A phenylalanine, set on a strand with valines nearby, marks the site on the Eubacteriales head decoration protein that this nanobody (VHH) is modelled to cover. All structures and effects on binding here are computed best guesses, and none has been measured.

Target sequence: MYAKTVNYDNTPEFLAAEHHVCFSATAVNTGVTADSNGKKWVIAGSLIDANGKVVTVTESSGNYTPSATPVGIAFHTVDVTEGPQPISLMVEGYVIAERLQGANVAGYVASAAFKTALPEIKLR

Starting nanobody: QVQLQESGGGLVQPGGSLRLSCAASGFTYSWIYMSWVRQAPGEGREWVSGIKISDDDTDYADSVKGRFTIARDNVKNTLYLLMDSLKSDDTAVYYCAKLELWTTGGTLKLNRSWGQGTQVTVSS

Backbone model:
Amino acid sequence: MYAKTVNYDNTPEFLAAEHHVCFSATAVNTGVTADSNGKKWVIAGSLIDANGKVVTVTESSGNYTPSATPVGIAFHTVDVTEGPQPISLMVEGYVIAERLQGANVAGYVASAAFKTALPEIKLR
Amino acid sequence: QVQLQESGGGLVQPGGSLRLSCAASGFTYSWIYMSWVRQAPGEGREWVSGIKISDDDTDYADSVKGRFTIARDNVKNTLYLLMDSLKSDDTAVYYCAKLELWTTGGTLKLNRSWGQGTQVTVSS
């Protein structure tokens, strides 16, 4: 595993500040719905669990329940149509919750449960 | 469980210099990010500087750029923060931190470790 310098032209919209730490990891296409062209995508700002799977969030009565505990955030959008692919996984930094990917994710990220799971991901 | 032990804090005049040390084990592996974080009285923790072990990529908070230098010694497993041109608003407890991503059986695990902190006081 290695960290690669990312040029500034690809700054994700969900970043709230320059400081961030990313590691290389693998994302999988499990549970990813194909688009109209049959392509499967892990979208920048998606929460990623320990198995490389996109985390989904269910909301009920103001309670946010993730499908699994996240370990980081996908830094760039990656085509996973053919199966597992390398991603840049953000594990520390500042985010704009409303710009993260997925239904109910902004509400979950504001919760105490998320702060426990990823204490180094901070809201602006 | 990794133990981090800071030292080198103390009382110093404005304009003075200090070198903080953090004794650590295991930061010779490529999946490690080491950092210094400070906390002034009554304030939240503020990231100061960090270094990615994989490529020695360093970064600094704007408030300390040009005055502080992060460095490491892999033989001694020691992280340093060289602080020059100290100001009264640099007064804080300085913590060494280690962020590590590793895998077992294809499952990612994110580990975060903190030291006990060392007091830096800059008084006129």

Numbering runs sequentially along each chain and follows no antibody scheme. The phenylalanine is target Phe23, and in the starting design it meets binder Trp31 from CDR1 and Leu99 and Leu101 from CDR3. Binder Tyr33 lies against target Val21, and framework Trp47 against target His19. Further along CDR3, Thr107 and Leu108 meet the target loop at Ala50, Leu110 rests on target Val91, and Arg112 forms a salt bridge with target Glu120. This design is the first running best.

## W31T and Y33A

The model's output for W31T with Y33A is severely impaired binding. In the running best, binder Trp31 covers target Phe23 and binder Tyr33 covers target Val21. With both rings replaced by small side chains, the nanobody cannot be placed reliably. Lost hydrophobic contact is the likely cause, though the shares of the two substitutions cannot be separated.

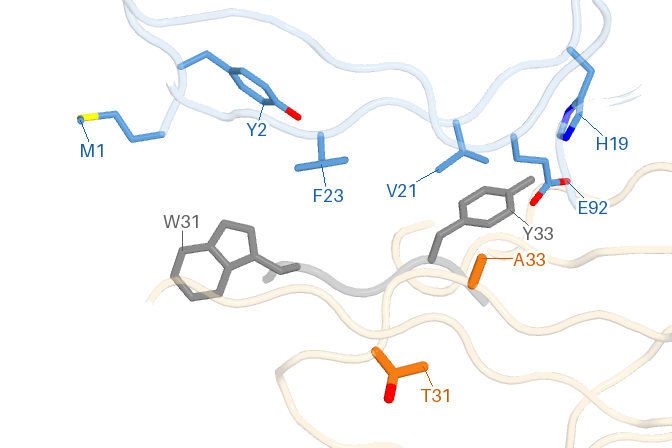
W31T and Y33A near target His19, Val21, Phe23 and Glu92, with old side chains in gray, new ones in orange and target residues in blue. The close-ups each come from a single predicted structure, whose polar contacts are dashed; a bond that most other predictions lack is treated as absent in the text.

## G106L

In a word, the prediction for G106L is worse, and by a wide margin. Binder Gly106, in CDR3, only grazes target Ala50, yet the leucine mutant has no dependable pose. Since so little contact is at stake, the loop may need glycine's flexibility or small size.

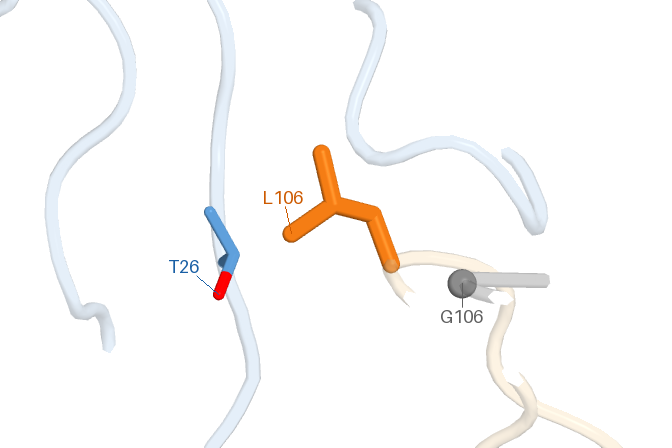
G106L beside target Thr26.

## Y33N and K52R

The combined Y33N and K52R change is predicted to hurt binding badly. Binder Tyr33 rests on target Val21, while Lys52 in CDR2 just brushes target Cys22. The mutant yields no trustworthy complex. A small polar asparagine is plausibly a poor partner for valine, but the arginine may also contribute.

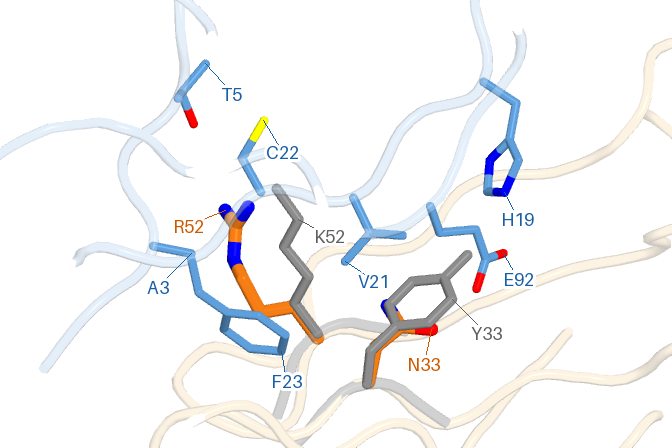
Y33N and K52R laid onto the earlier design's pose, with target residues including Val21, Cys22 and Phe23.

## Y33G

Y33G is expected to make the nanobody bind far worse. Glycine removes the whole side chain that lay against target Val21, and the binding pose becomes uncertain. As this substitution comes alone, it suggests that binder position 33 needs some bulk, although a looser backbone could matter too.

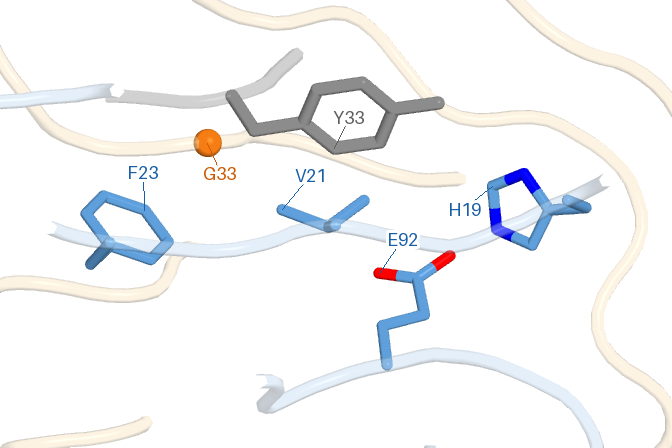
Y33G with target His19, Val21, Phe23 and Glu92.

## Y33L

For Y33L, the model gives essentially unaltered binding. The pose shifts, and binder Leu33 lies against target Glu92 instead of Val21. Binder Trp47 moves from target His19 to Lys122, while binder Asp59 picks up target His19 and a hydrogen bond to target Tyr94. Binder Leu99 and Thr107 lose their packing on target Phe23 and Ala50, respectively. Gains and losses appear to cancel, and the running best keeps its tyrosine.

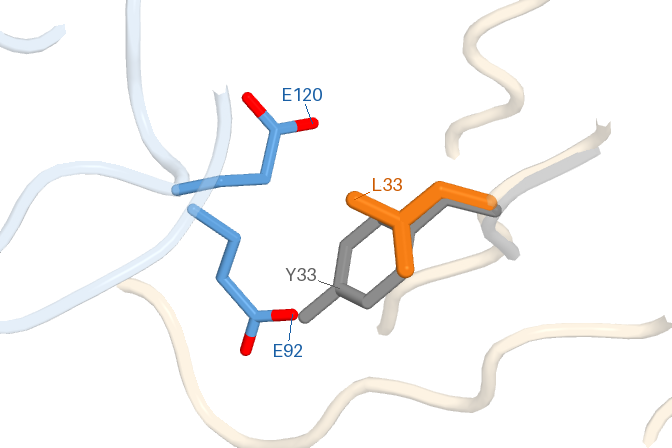
Y33L near target Glu92 and Glu120, with the old binder laid onto the new pose.

## G106D

Summed up briefly, the forecast for G106D is much worse. Binder Gly106 has only a glancing contact with target Ala50, and with aspartate there the model finds no convincing placement. A charged side chain fares as poorly as the hydrophobic leucine, which points to the shape of the loop more than to polarity.

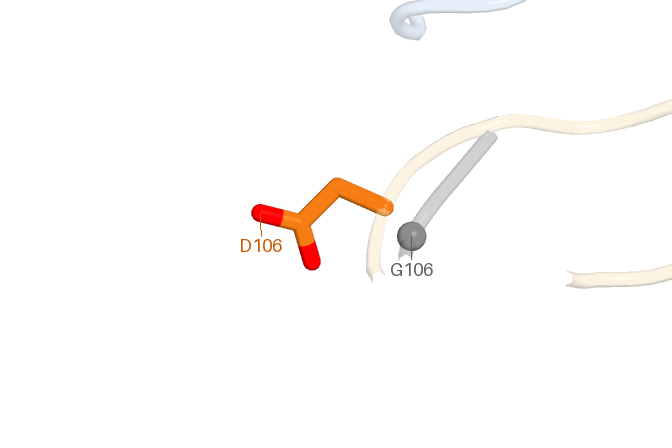
G106D, with no target residue close enough to be drawn.

## S54V

The S54V change hurts predicted binding. Binder Ser54, in CDR2, has no consistent contact with the target, and the valine mutant cannot be positioned with confidence. The contacts do not explain this result.

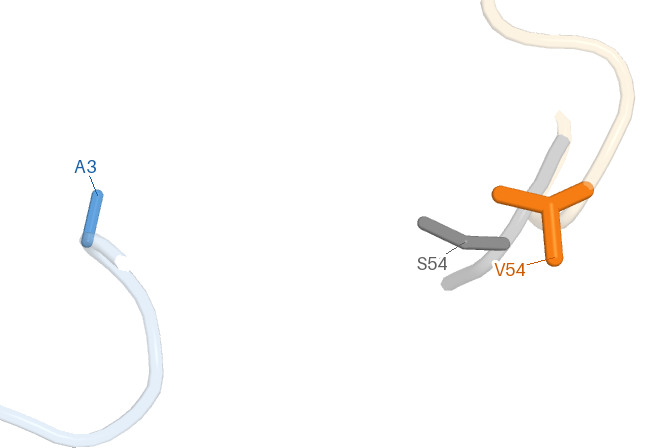
S54V beside target Ala3.

## S54Y

S54Y makes the nanobody bind far worse in the model. Again there is no steady contact to lose, and again the pose is unreliable. Valine and tyrosine are both larger and more hydrophobic than serine, so this part of CDR2 may prefer a small polar residue.

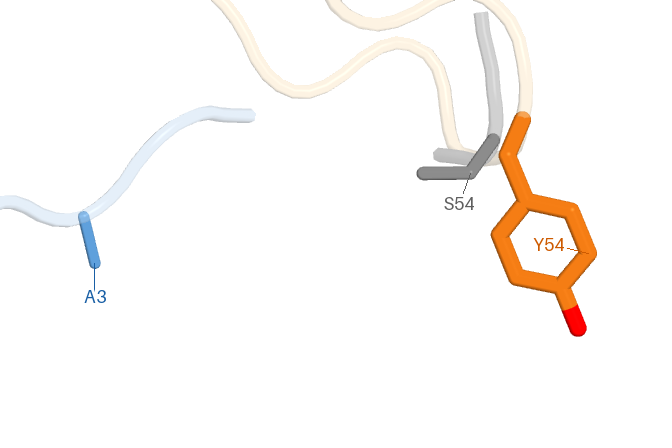
S54Y beside target Ala3.

## T107K

The model's output for T107K is improved binding. Binder Thr107 sits against target Ala50 and hydrogen-bonds to target Asn51, whereas Lys107 only skims them. Thinner contacts do not account for a gain, and no salt bridge appears for the new charge. This mutant becomes the running best.

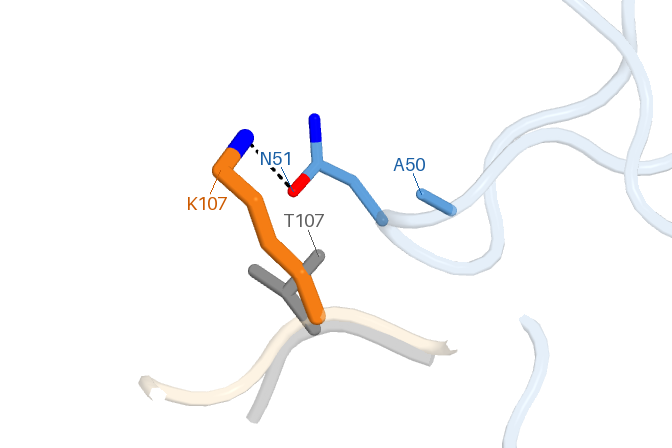
T107K with target Ala50 and Asn51.

## L101V and W102I

One word for the predicted effect of L101V with W102I is better. Binder Val101 keeps the leucine's contact with target Phe23, and position 102 has no lasting target contact before or after. Elsewhere, binder Trp31 gains target Val21, binder Lys107 settles onto target Ala50, and binder Leu108 reaches target Phe23, although binder Arg112 loses its salt bridge to target Glu120.

Smaller side chains may let the loops sit closer around the hydrophobic patch, but neither substitution can be credited alone. Both join T107K in the running best.

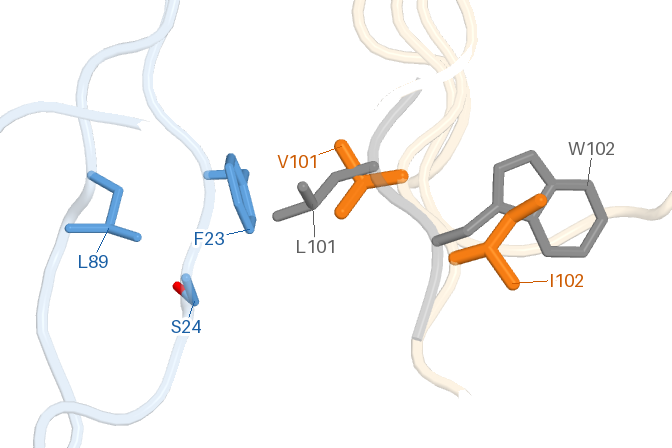
L101V and W102I with target Phe23, Ser24 and Leu89.

## G106F

The G106F change is computed to hurt binding. Where glycine hardly reaches target Ala50, binder Phe106 lies against target Thr26 and Pro84, and its neighbour Lys107 comes away from target Ala50. The ring finds new surface, perhaps at the cost of distorting the loop. This agrees with the leucine and aspartate mutants, and Gly106 stays.

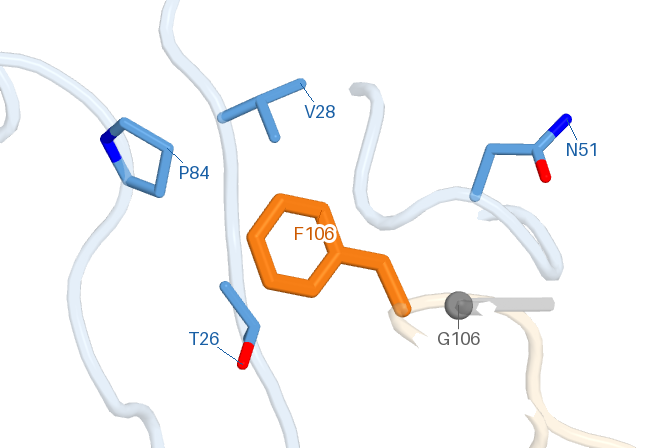
G106F with target Thr26, Val28, Asn51 and Pro84.

## K52F

K52F is expected to make the nanobody bind less well. Binder Lys52 makes only faint contact with target Cys22, whereas Phe52 presses on target Lys4 and Val21 and the pose shifts. Binder Asp57 gains target Lys4, and binder Leu110 gains target Phe23. However, binder Trp31 leaves target Val21 and Phe23, and binder Leu99 leaves target Val91. The new packing seems a poor trade for these central contacts.

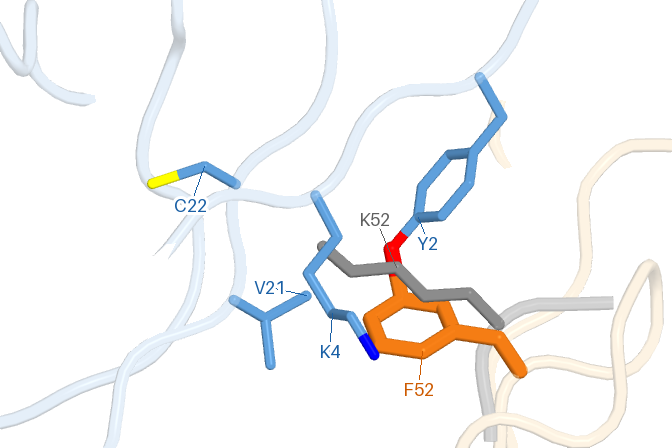
K52F with target Tyr2, Lys4, Val21 and Cys22.

## Y33M and K107W

For Y33M with K107W, the model returns greatly impaired binding. In a shifted pose, binder position 33 moves from target Val21 to Glu120, and binder position 107 from target Ala50 to Thr26, Val28 and Asn51. Binder Trp31 loses target Val21, and binder Trp47 loses target His19. Binder Asp62 does escape the like charge of target Glu18, but that relief apparently cannot offset the lost packing. Either substitution, or both, could be responsible.

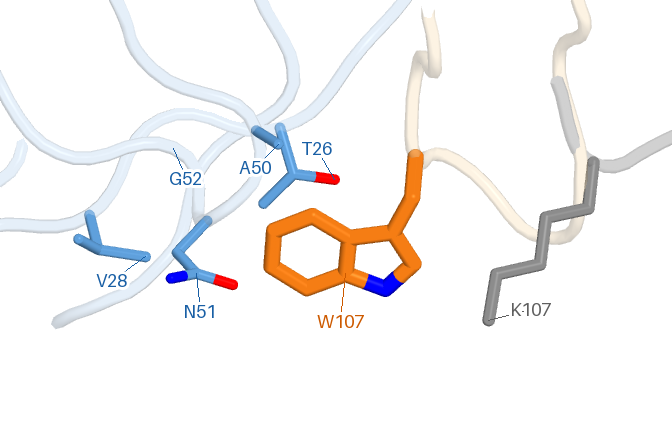
K107W near target Thr26, Val28, Ala50 and Asn51, with the old binder laid onto the new pose.

## R112S

Put shortly, R112S is predicted to be far worse. In the running best, binder Arg112 hydrogen-bonds to the backbone of target Val91, forms a salt bridge with target Glu92 and lies along target Glu120. Serine offers only a hydrogen bond to Glu120, and binder Lys107 slips from target Ala50 to Asn51. This acidic edge of the site probably needs arginine's reach and positive charge.

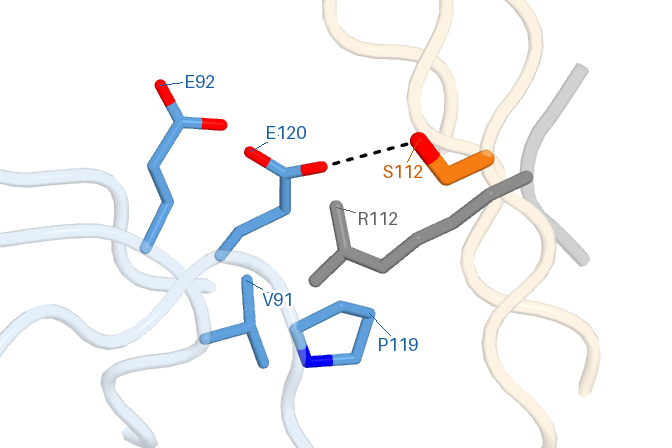
R112S with target Val91, Glu92, Pro119 and Glu120.

## L108V

The L108V change helps modelled binding. Binder Val108 no longer packs against target Ala50, but keeps the backbone-to-backbone hydrogen bond with it and still touches target Phe23 and Val71. Binder Leu110 now reaches target Phe23 as well. The shorter, β-branched valine may steady an extended backbone while leaving room for Leu110. The substitution is carried forward.

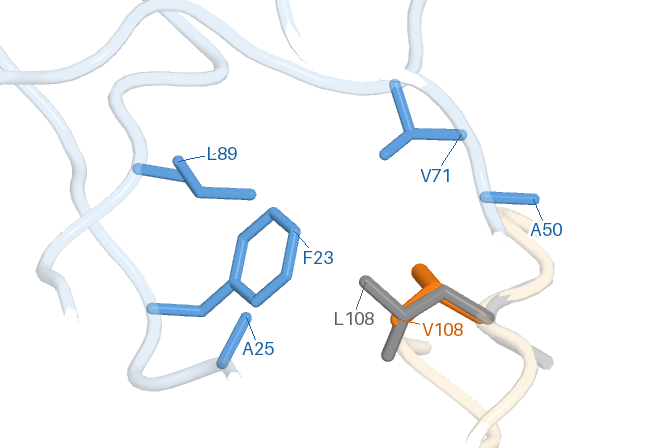
L108V with target Phe23, Ala25, Ala50, Val71 and Leu89.

## The overall best design

The overall best carries L101V, W102I, T107K and L108V, all in CDR3, and is predicted to bind far better than the start, with a confidently modelled interface.

Final sequence: QVQLQESGGGLVQPGGSLRLSCAASGFTYSWIYMSWVRQAPGEGREWVSGIKISDDDTDYADSVKGRFTIARDNVKNTLYLLMDSLKSDDTAVYYCAKLEVITTGGKVKLNRSWGQGTQVTVSS

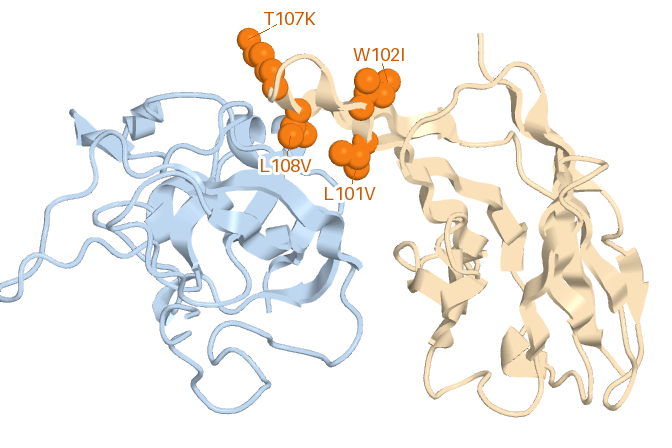
The whole final complex, with the target in pale blue, the binder in pale orange and the side chains that differ from the start as orange spheres.

## What this target wants

The predictions favor a close hydrophobic cover over target Phe23 and the nearby Val21, Val71 and Val91. Binder Trp31, Val101, Val108 and Leu110 surround the phenylalanine, with binder Leu99 on target Val91 and binder Trp47 on target His19. Compact valine suits binder position 108, and also 101 when paired with Ile102. Binder position 33 appears to need a sizeable side chain, either tyrosine or, in a shifted pose, leucine.

At the edges, the predictions favor a long, positive Arg112 facing target Glu92 and Glu120, and a preserved backbone hydrogen bond from binder position 108 to target Ala50. Lysine does better than threonine at binder position 107, for reasons the contacts leave open.

On the binder, they argue against replacing Gly106, stripping the side chain from position 33, shortening Arg112 to serine, or putting larger, more hydrophobic residues at Ser54. They also disfavor added aromatic rings, as at positions 52 and 106, that win new contacts while displacing existing ones.